Researcher: The target is a cyclic nucleotide-binding domain-containing protein from Limosilactobacillus, possibly just one domain of it.

Target sequence: MIKSEAIILSINEVYEAINSDSQVRQLMRTVPLNILERMRVRYFASKQFVLHQDERYDHTYLLVSGRVKVFLNSPSGKQVVLDVYEPGMFLGEQEAIINRPYSASIVNISPVTVLEMANADFVEWT

The starting design is an 88-residue minibinder: GLRDILDRLEGEDIETLIGAARVAVTRAAHRLMPPDEQNALFMDFNQALEEVRAIPDEDEAEARLREVLEEVEEQIEASRRRRRRRRR

In silico complex, binder last:
């Protein structure tokens, strides 16, 4: 079997996922096909998508549906909520560009769908 | 404004303040600026953050970071005023 069928199914899954949000569809108009082929659609129930401040991650994420809380934990243990992100916003994209650990923690506060891409692919696309 | 996020983190180290600033600027630029202006803003902002990281005195570094955020606020507001005038 030629591996082209698996690539077509992966691309179809991405297009199905982004149909839900016009802002995401507009962003995705420019993605090169070779990068699109490598993207993964990921689904998480509330509280199951967690990225930690001061850690390094190999992937950049695009929020397609749902909401994500962005926060810091102070040394005293106090949690400071910085923002709530909505579909069309990237997670970790600036850190991918400048090659630094995450500046804040992230947790989903609703079920979410995200597109997962390698940092190098995000940097190439943009 | 943008500097308000630093007031919520009084007493934290400079890297915590930088992280909060990055989140705030990213959100504001995404909501309030066209994409071509966003790219220019982020290039300048990331360079300014490296200058802040290079300042060994943390009080001085924080003061510089606050200046950087004020400059970003001014750029965003200027962009908004240009768009409002054109809509007339």
């Amino acid at each position: 079997m030629i591996k082209s069928e698996a690539i077509i199914l992966s691309i179809n899954e991405v297009y199905e996922a982004i149909n839900s949000d016009s802002q995401v569809r507009q962003l995705m108009r420019t993605v090169p096909l070779n990068i699109l082929e490598r993207m993964r659609v990921r689904y998480f129930a509330s509280k199951q998508f967690v990225l930690h401040q001061d850690e390094r991650y190999d992937h950049t994420y695009l929020l397609v549906s749902g909401r994500v809380k962005v926060f810091l934990n102070s040394p005293s243990g106090k949690q400071v909520v910085l923002d709530v992100y909505e579909p069309g916003m990237f997670l970790g994209e600036q850190e991918a560009i400048i090659n630094r650990p995450y500046s804040a923690s992230i947790v989903n506060i609703s079920p979410v769908t995200v597109l997962e891409m390698a940092n190098a692919d995000f940097v190439e696309w943009t | 404004g943008l500097r308000d996020i630093l007031d919520r983190l009084e007493g934290e180290d400079i890297e915590t303040l930088i992280g909060a600033a990055r989140v705030a600027v990213t959100r504001a630029a995404h909501r309030l600026m066209p994409p071509d202006e966003q790219n220019a803003l982020f290039m300048d902002f990331n360079q300014a953050l490296e200058e802040v990281r290079a300042i060994p005195d943390e009080d001085e570094a924080e003061a510089r970071l606050r200046e950087v955020l004020e400059e970003v606020e001014e750029q965003i507001e200027a962009s908004r005023r240009r768009r409002r005038r054109r809509r007339r």

Where does it sit?

Modeller: Its helices lie across target strands bearing V70, V80, L82 and D83, and reach a helix bearing Q94 and I98. All structures and binding outcomes here are computed, not measured.

Researcher: Each variant edits the incumbent, the best binder so far. G19, in binder helix 2, grazes target S103. What is the predicted outcome of G19Y?

Modeller: A reduction. The variant has no reliable placement, so I can only infer that tyrosine is too bulky here.

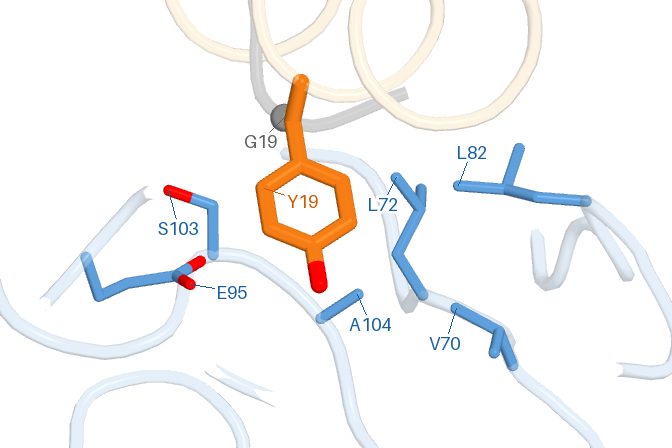
G19Y near target L72 and S103, with the old side chain gray, the new one orange and target residues blue. Only one of the repeated predictions is pictured each time, with dashes for its possible hydrogen bonds; the description keeps to bonds found in a majority of the models.

Researcher: In helix 1, R8 hydrogen-bonds to the target's V81 backbone and L9 rests against target V80. True or false: R8D+L9M weakens predicted binding.

Modeller: True. The placement is uncertain, and the effects of the two edits cannot be separated.

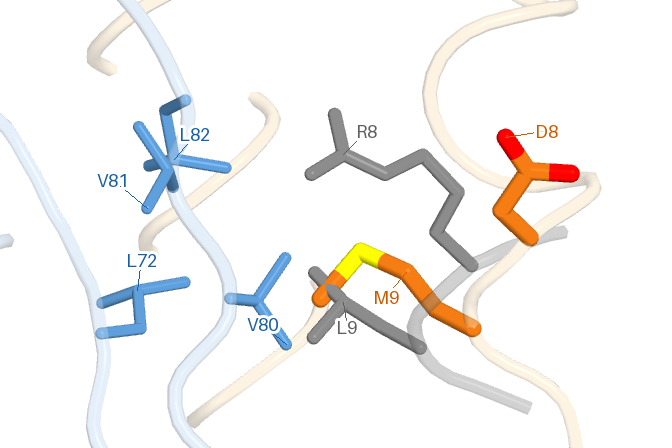
R8D+L9M beside target V80, V81 and L82.

Researcher: Loop residue E12 touches target S74. R27, in helix 2, contacts target M89 and forms salt bridges with D83 and E86. F42, in helix 3, meets target Q94. Is it correct that E12L+R27K+F42D outperforms the incumbent in predicted binding?

Modeller: Incorrect; it underperforms. L12 reaches target V80, K27 keeps the D83 bridge, and D42 pairs with R100. But the binder shifts and its I5 and A20 leave target L82, which may outweigh the gains.

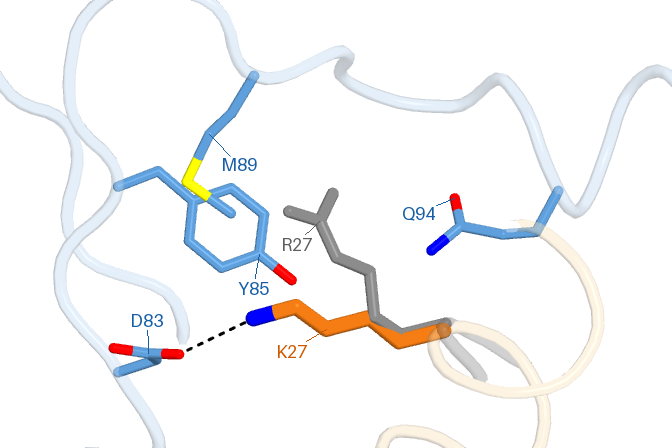
R27K near target D83 and Y85, with the old binder overlaid on the new pose.

Researcher: What is the modelled outcome of L9F+R27N, replacing the leucine at target V80 and the arginine at D83 and E86?

Modeller: A reduction. F9 spreads over target L72, V80 and L82, while N27 hydrogen-bonds to D83. Neutral asparagine cannot keep the salt bridges, a plausible cost, though either edit could be responsible.

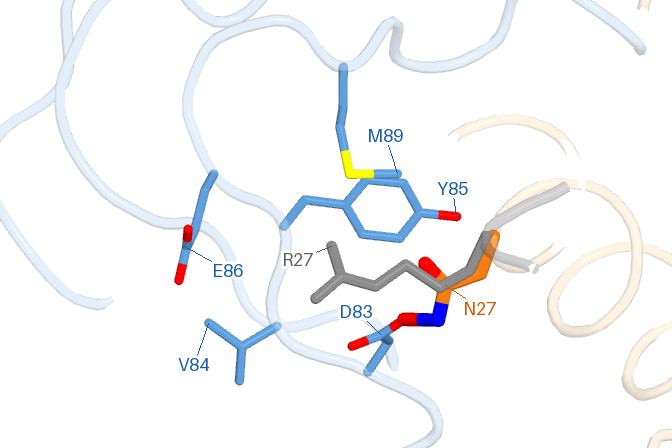
R27N near target D83, E86 and M89.

Researcher: True or false: L9D alone, at that contact with target V80, weakens predicted binding.

Modeller: True, by a large margin, and no dependable pose emerges. Carboxylate probably pays heavily for shedding water against a hydrophobic patch.

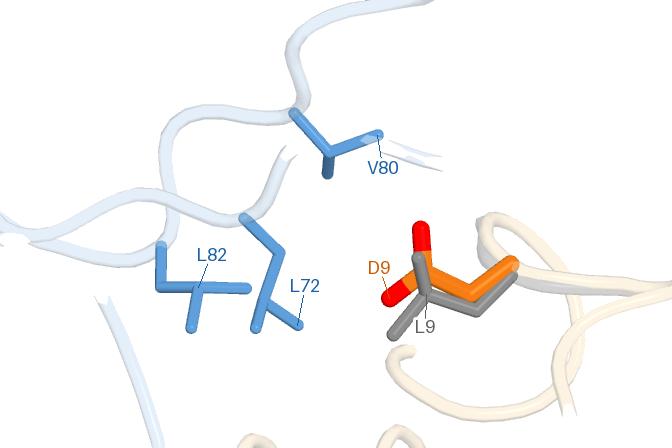
L9D near target L72, V80 and L82, with the variant overlaid on the earlier pose.

Researcher: R22, in helix 2, only brushes target Q94, E95, I98 and S103. Is R22I predicted to outperform the incumbent?

Modeller: No, it is on par and is not kept. I22 hydrogen-bonds to target Q94 through its backbone, which needs no particular side chain. The arginine seems to contribute little in this design.

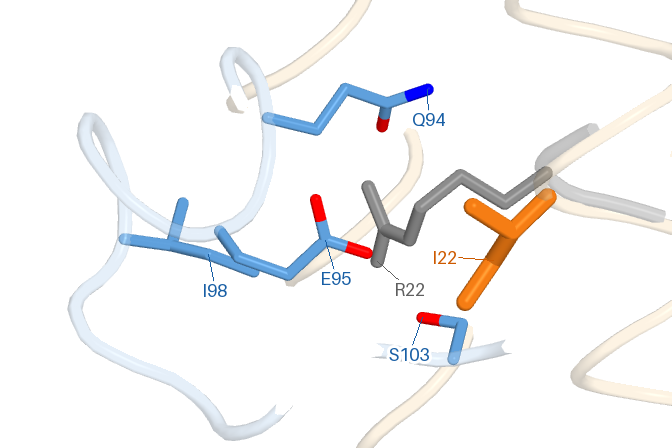
R22I near target Q94, E95, I98 and S103.

Researcher: What is the computed outcome of R27D, replacing the bridging partner of target D83 and E86?

Modeller: A reduction. D27 touches target Y85 and M89 but sits close to the equally negative D83. Attraction has probably become repulsion.

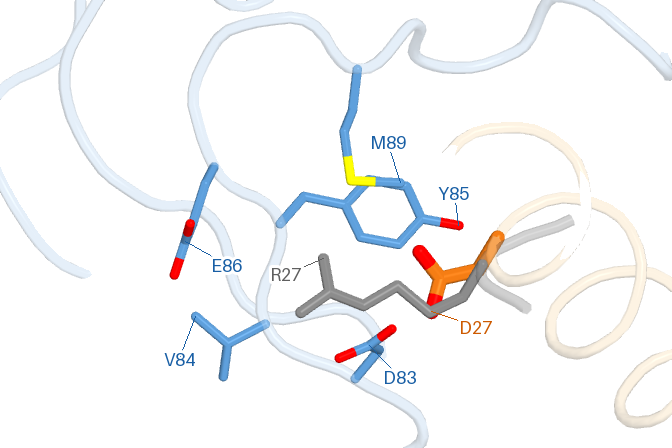
R27D near target D83, Y85, E86 and M89.

Researcher: L9 still meets target V80, and F42 meets Q94. True or false: L9Y+F42L weakens predicted binding.

Modeller: True. Both contacts survive, and Y9 adds target L82. However, binder I5 and A20 lose L82, and R8 loses its hydrogen bond. The larger ring may displace its neighbours, though F42L could also contribute.

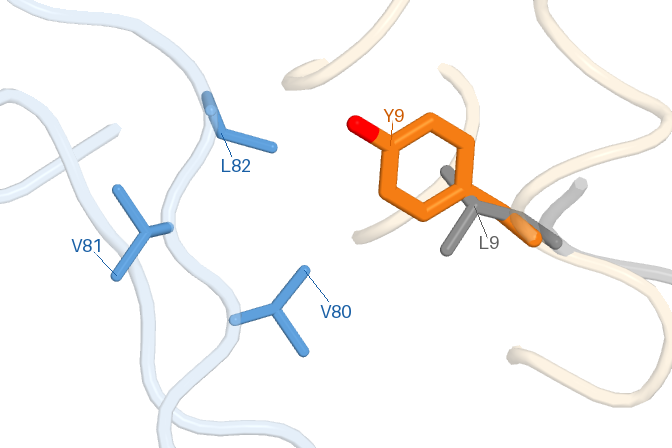
L9Y near target V80 and L82, with the old binder overlaid on the new pose.

Researcher: I5, in helix 1, leans on target L82, and T16, in helix 2, skims L72. Does I5V+T16I outperform the incumbent in the predictions?

Modeller: No, it underperforms. With the pose unresolved, contacts cannot explain why.

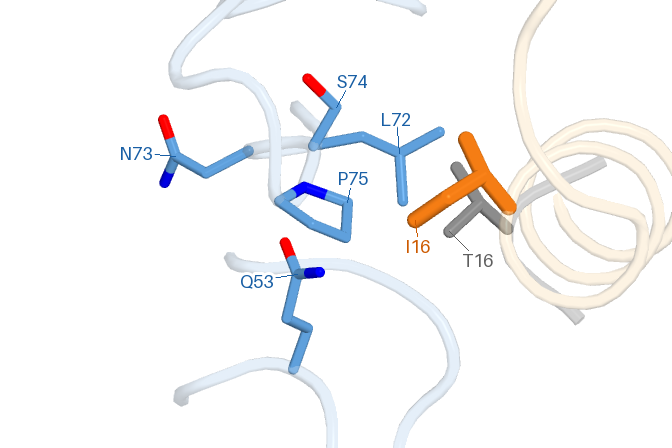
T16I near target L72, S74 and P75.

Researcher: A20, in helix 2, sits against target L82, and R27 bridges to D83 and E86. What is the expected outcome of A20V+R27K?

Modeller: A large reduction, with no trustworthy placement. Branched valine may crowd a spot that fits alanine, and lysine may not reproduce arginine's spread of contacts. Neither edit is isolated.

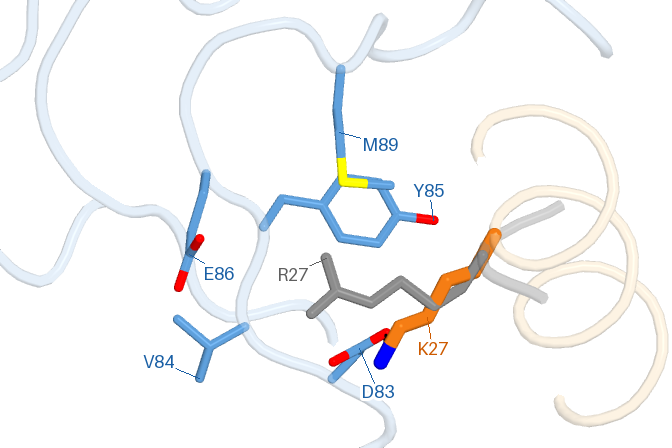
R27K beside target D83, E86 and M89.

Researcher: True or false: R8F, replacing the hydrogen-bond donor to the target's V81 backbone, weakens predicted binding.

Modeller: False; it should bind about as well, and the incumbent stays. F8 lies against target V80, while binder D13 gains P75 and T16 gains L72. These contacts may offset the lost bond.

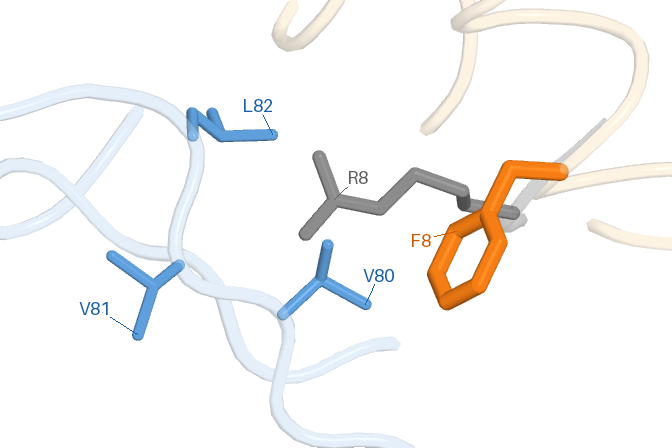
R8F near target V80, V81 and L82.

Researcher: L9 touches target V80, G19 grazes S103, and N46, in helix 3, hydrogen-bonds to Q94 and touches I98. Is it correct that L9A+G19H+N46D outperforms the incumbent in the model?

Modeller: Incorrect; it underperforms. A9 keeps target V80, and H19 meets L72 and bonds to the S103 backbone, but D46 has no lasting partner. The binder shifts, and helix 2 loses contacts with target V70, L82 and M89. Bulk at position 19 is again a suspect, though unproven.

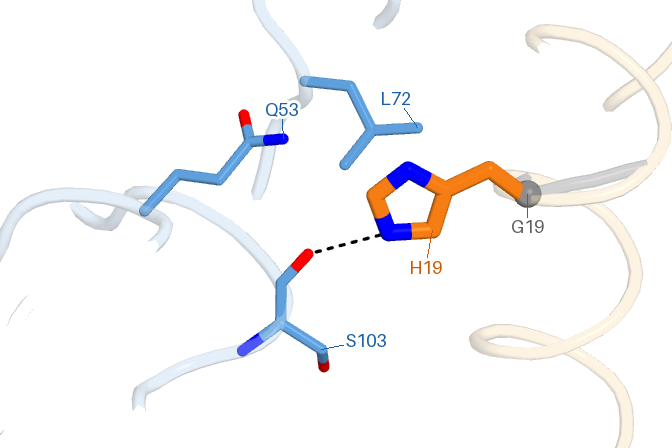
G19H near target L72 and S103, with the old binder overlaid on the new pose.

Researcher: What is the predicted outcome of F42Y, at the ring touching target Q94?

Modeller: A large improvement, making this the incumbent. Y42 contacts target E93, Q94 and I97, and binder R22 gains hydrogen bonds to Q94. Tyrosine keeps the ring and adds a hydroxyl, which probably suits this partly polar surface.

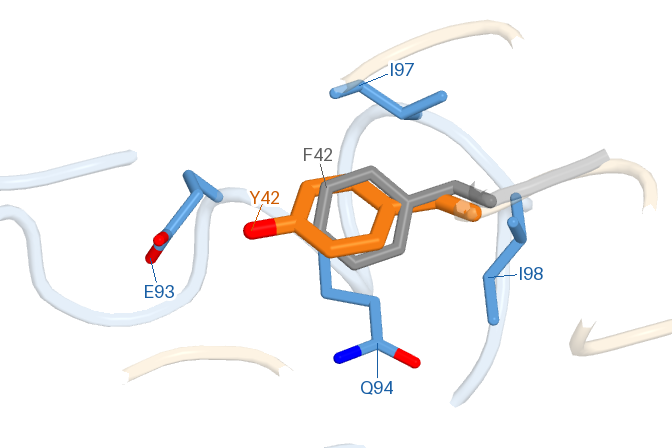
F42Y near target E93, Q94 and I97, with the old binder overlaid on the new pose.

Researcher: A20 touches target L82. R27 now bonds to the target's V84 backbone, besides engaging D83, E86 and M89. True or false: A20V+R27F weakens predicted binding.

Modeller: True, greatly. The binder shifts, taking V20 to target L72 and F27 to V70, L82 and A104. The ring finds hydrophobic partners, but they apparently cannot replace the salt bridges and the original fit.

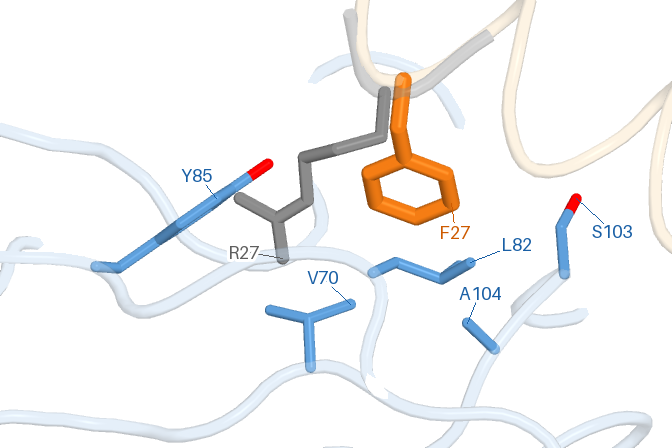
R27F near target V70, L82 and A104, with the old binder overlaid on the new pose.

Researcher: M43, in helix 3, rests on target I97 and I98. Is M43W expected to outperform the incumbent?

Modeller: No, it underperforms. W43 keeps only I97, and binder R22 loses its hold on target Q94, although N46 gains a bond there. Flexible methionine may fit these isoleucines better than a rigid indole.

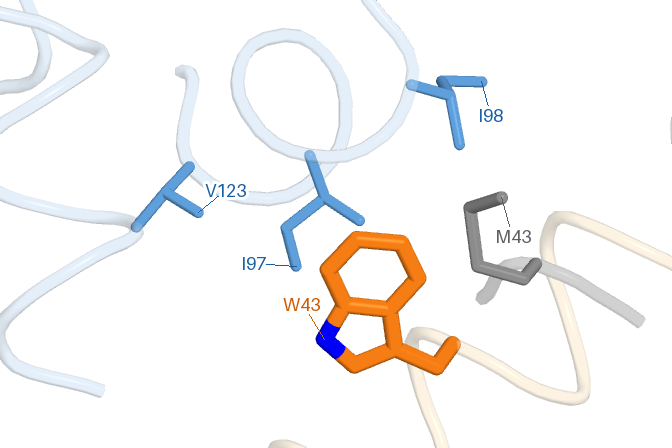
M43W near target I97, I98 and V123.

Researcher: T26, in helix 2, hydrogen-bonds to target Q94. In helix 3, P35 skims target T126 and N39 touches I97. What is the modelled outcome of T26S+P35I+N39Y?

Modeller: An improvement, and all three carry forward. S26 bonds to target E93 as well as Q94. I35 nestles against target F90, F122, W125 and T126, while Y39 covers I97 and V123. Burying more hydrophobic surface probably helps, but no single edit can take the credit.

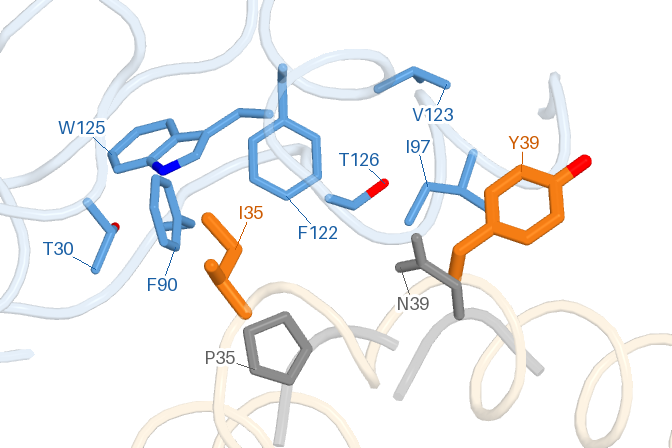
P35I+N39Y near target F90, I97, F122, V123 and W125.

Researcher: True or false: I35V, shortening the side chain against target F90, F122, W125 and T126, weakens predicted binding.

Modeller: False; it should bind about as well, so I35 stays. V35 loses target F122, keeps the others and touches target L27. Either branched hydrophobic residue seems to serve.

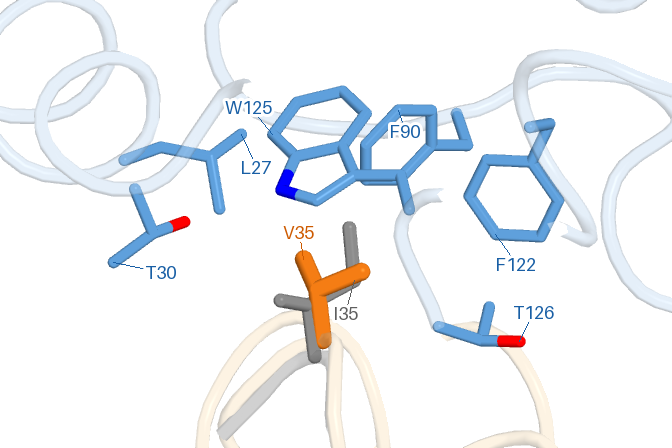
I35V near target L27, F90, F122 and W125.

Researcher: Binder R27 engages target D83, M89 and the V84 backbone, while N46 touches I98. Is R27F+N46W computed to outperform the incumbent?

Modeller: No, it falls far short. F27 lies against target D83, Y85 and M89 with no salt bridge. W46 bonds to target Q94 and touches I98 and R100, but binder E12 and R22 lose hydrogen bonds. Losing arginine is a likely cost, though tryptophan may share the blame.

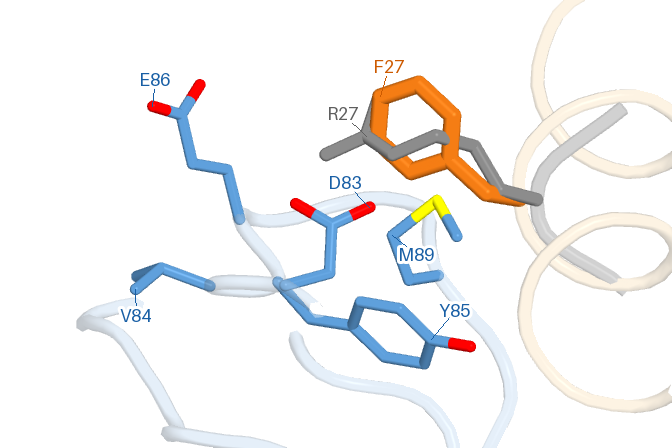
R27F beside target D83, Y85 and M89.

Researcher: R3, in helix 1, has no persistent target contact. H30, in helix 2, touches target M89 and F90 and hydrogen-bonds to E93. What is the predicted outcome of R3S+H30N?

Modeller: An improvement, and both are kept. S3 also lacks steady contact. N30 retains those partners and adds a hydrogen bond to the target's F90 backbone. Binder G19 gains a backbone bond to target S103, and R22 a salt bridge with E95. The compact amide may fit better, though its effect is not separated from R3S.

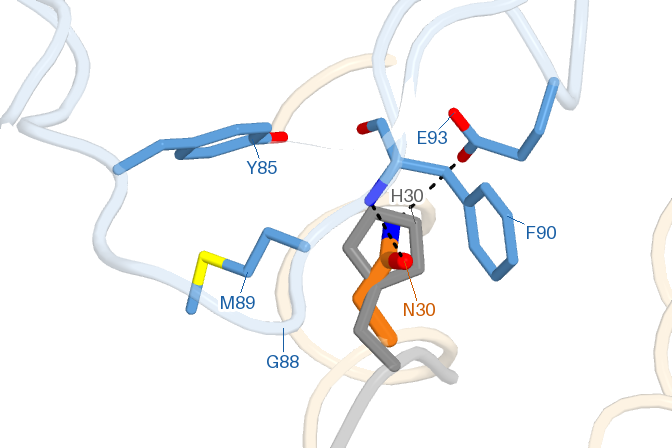
H30N near target M89, F90 and E93.

Researcher: Which design is best overall?

Modeller: That one, carrying R3S+T26S+H30N+P35I+N39Y+F42Y. It is predicted to bind far better than the start, with a confidently modelled interface.

Its sequence is: GLSDILDRLEGEDIETLIGAARVAVSRAANRLMPIDEQYALYMDFNQALEEVRAIPDEDEAEARLREVLEEVEEQIEASRRRRRRRRR

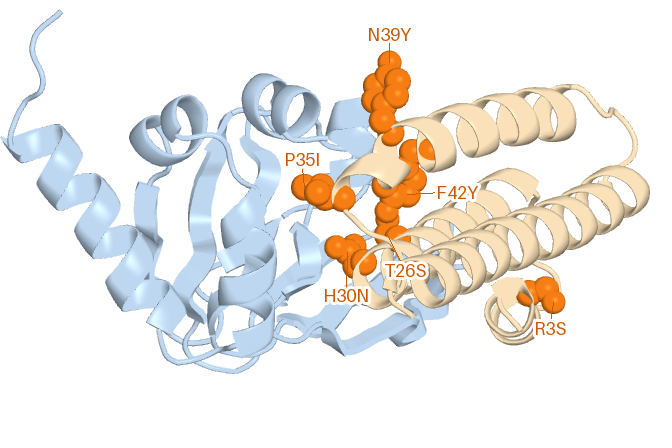
The whole final complex, with the target pale blue, the binder pale orange and side chains that differ from the start as orange spheres.

Researcher: What does this target want from a binder?

Modeller: The predictions favor hydrophobic cover for target V70, V80 and L82, supplied by binder I5, L9, A20 and V23, with small residues at 19 and 20. They favor arginine at binder 27 facing target D83; every variant replacing it does worse, although only aspartate appears alone.

Around target E93 and Q94, the clearest preference is tyrosine at binder 42, which hydrogen-bonds to E93 in the final model, alongside small polar S26 and N30. Isoleucine or valine at 35 suits the target's aromatic patch, and Y39 and M43 cover target I97. Binder positions 8 and 22 each tolerate a hydrophobic swap in the starting design.

The predictions argue against aspartate at binder 9 or 27, tyrosine at 19 and tryptophan at 43, and against gaining local contacts at the cost of the hold on target L82.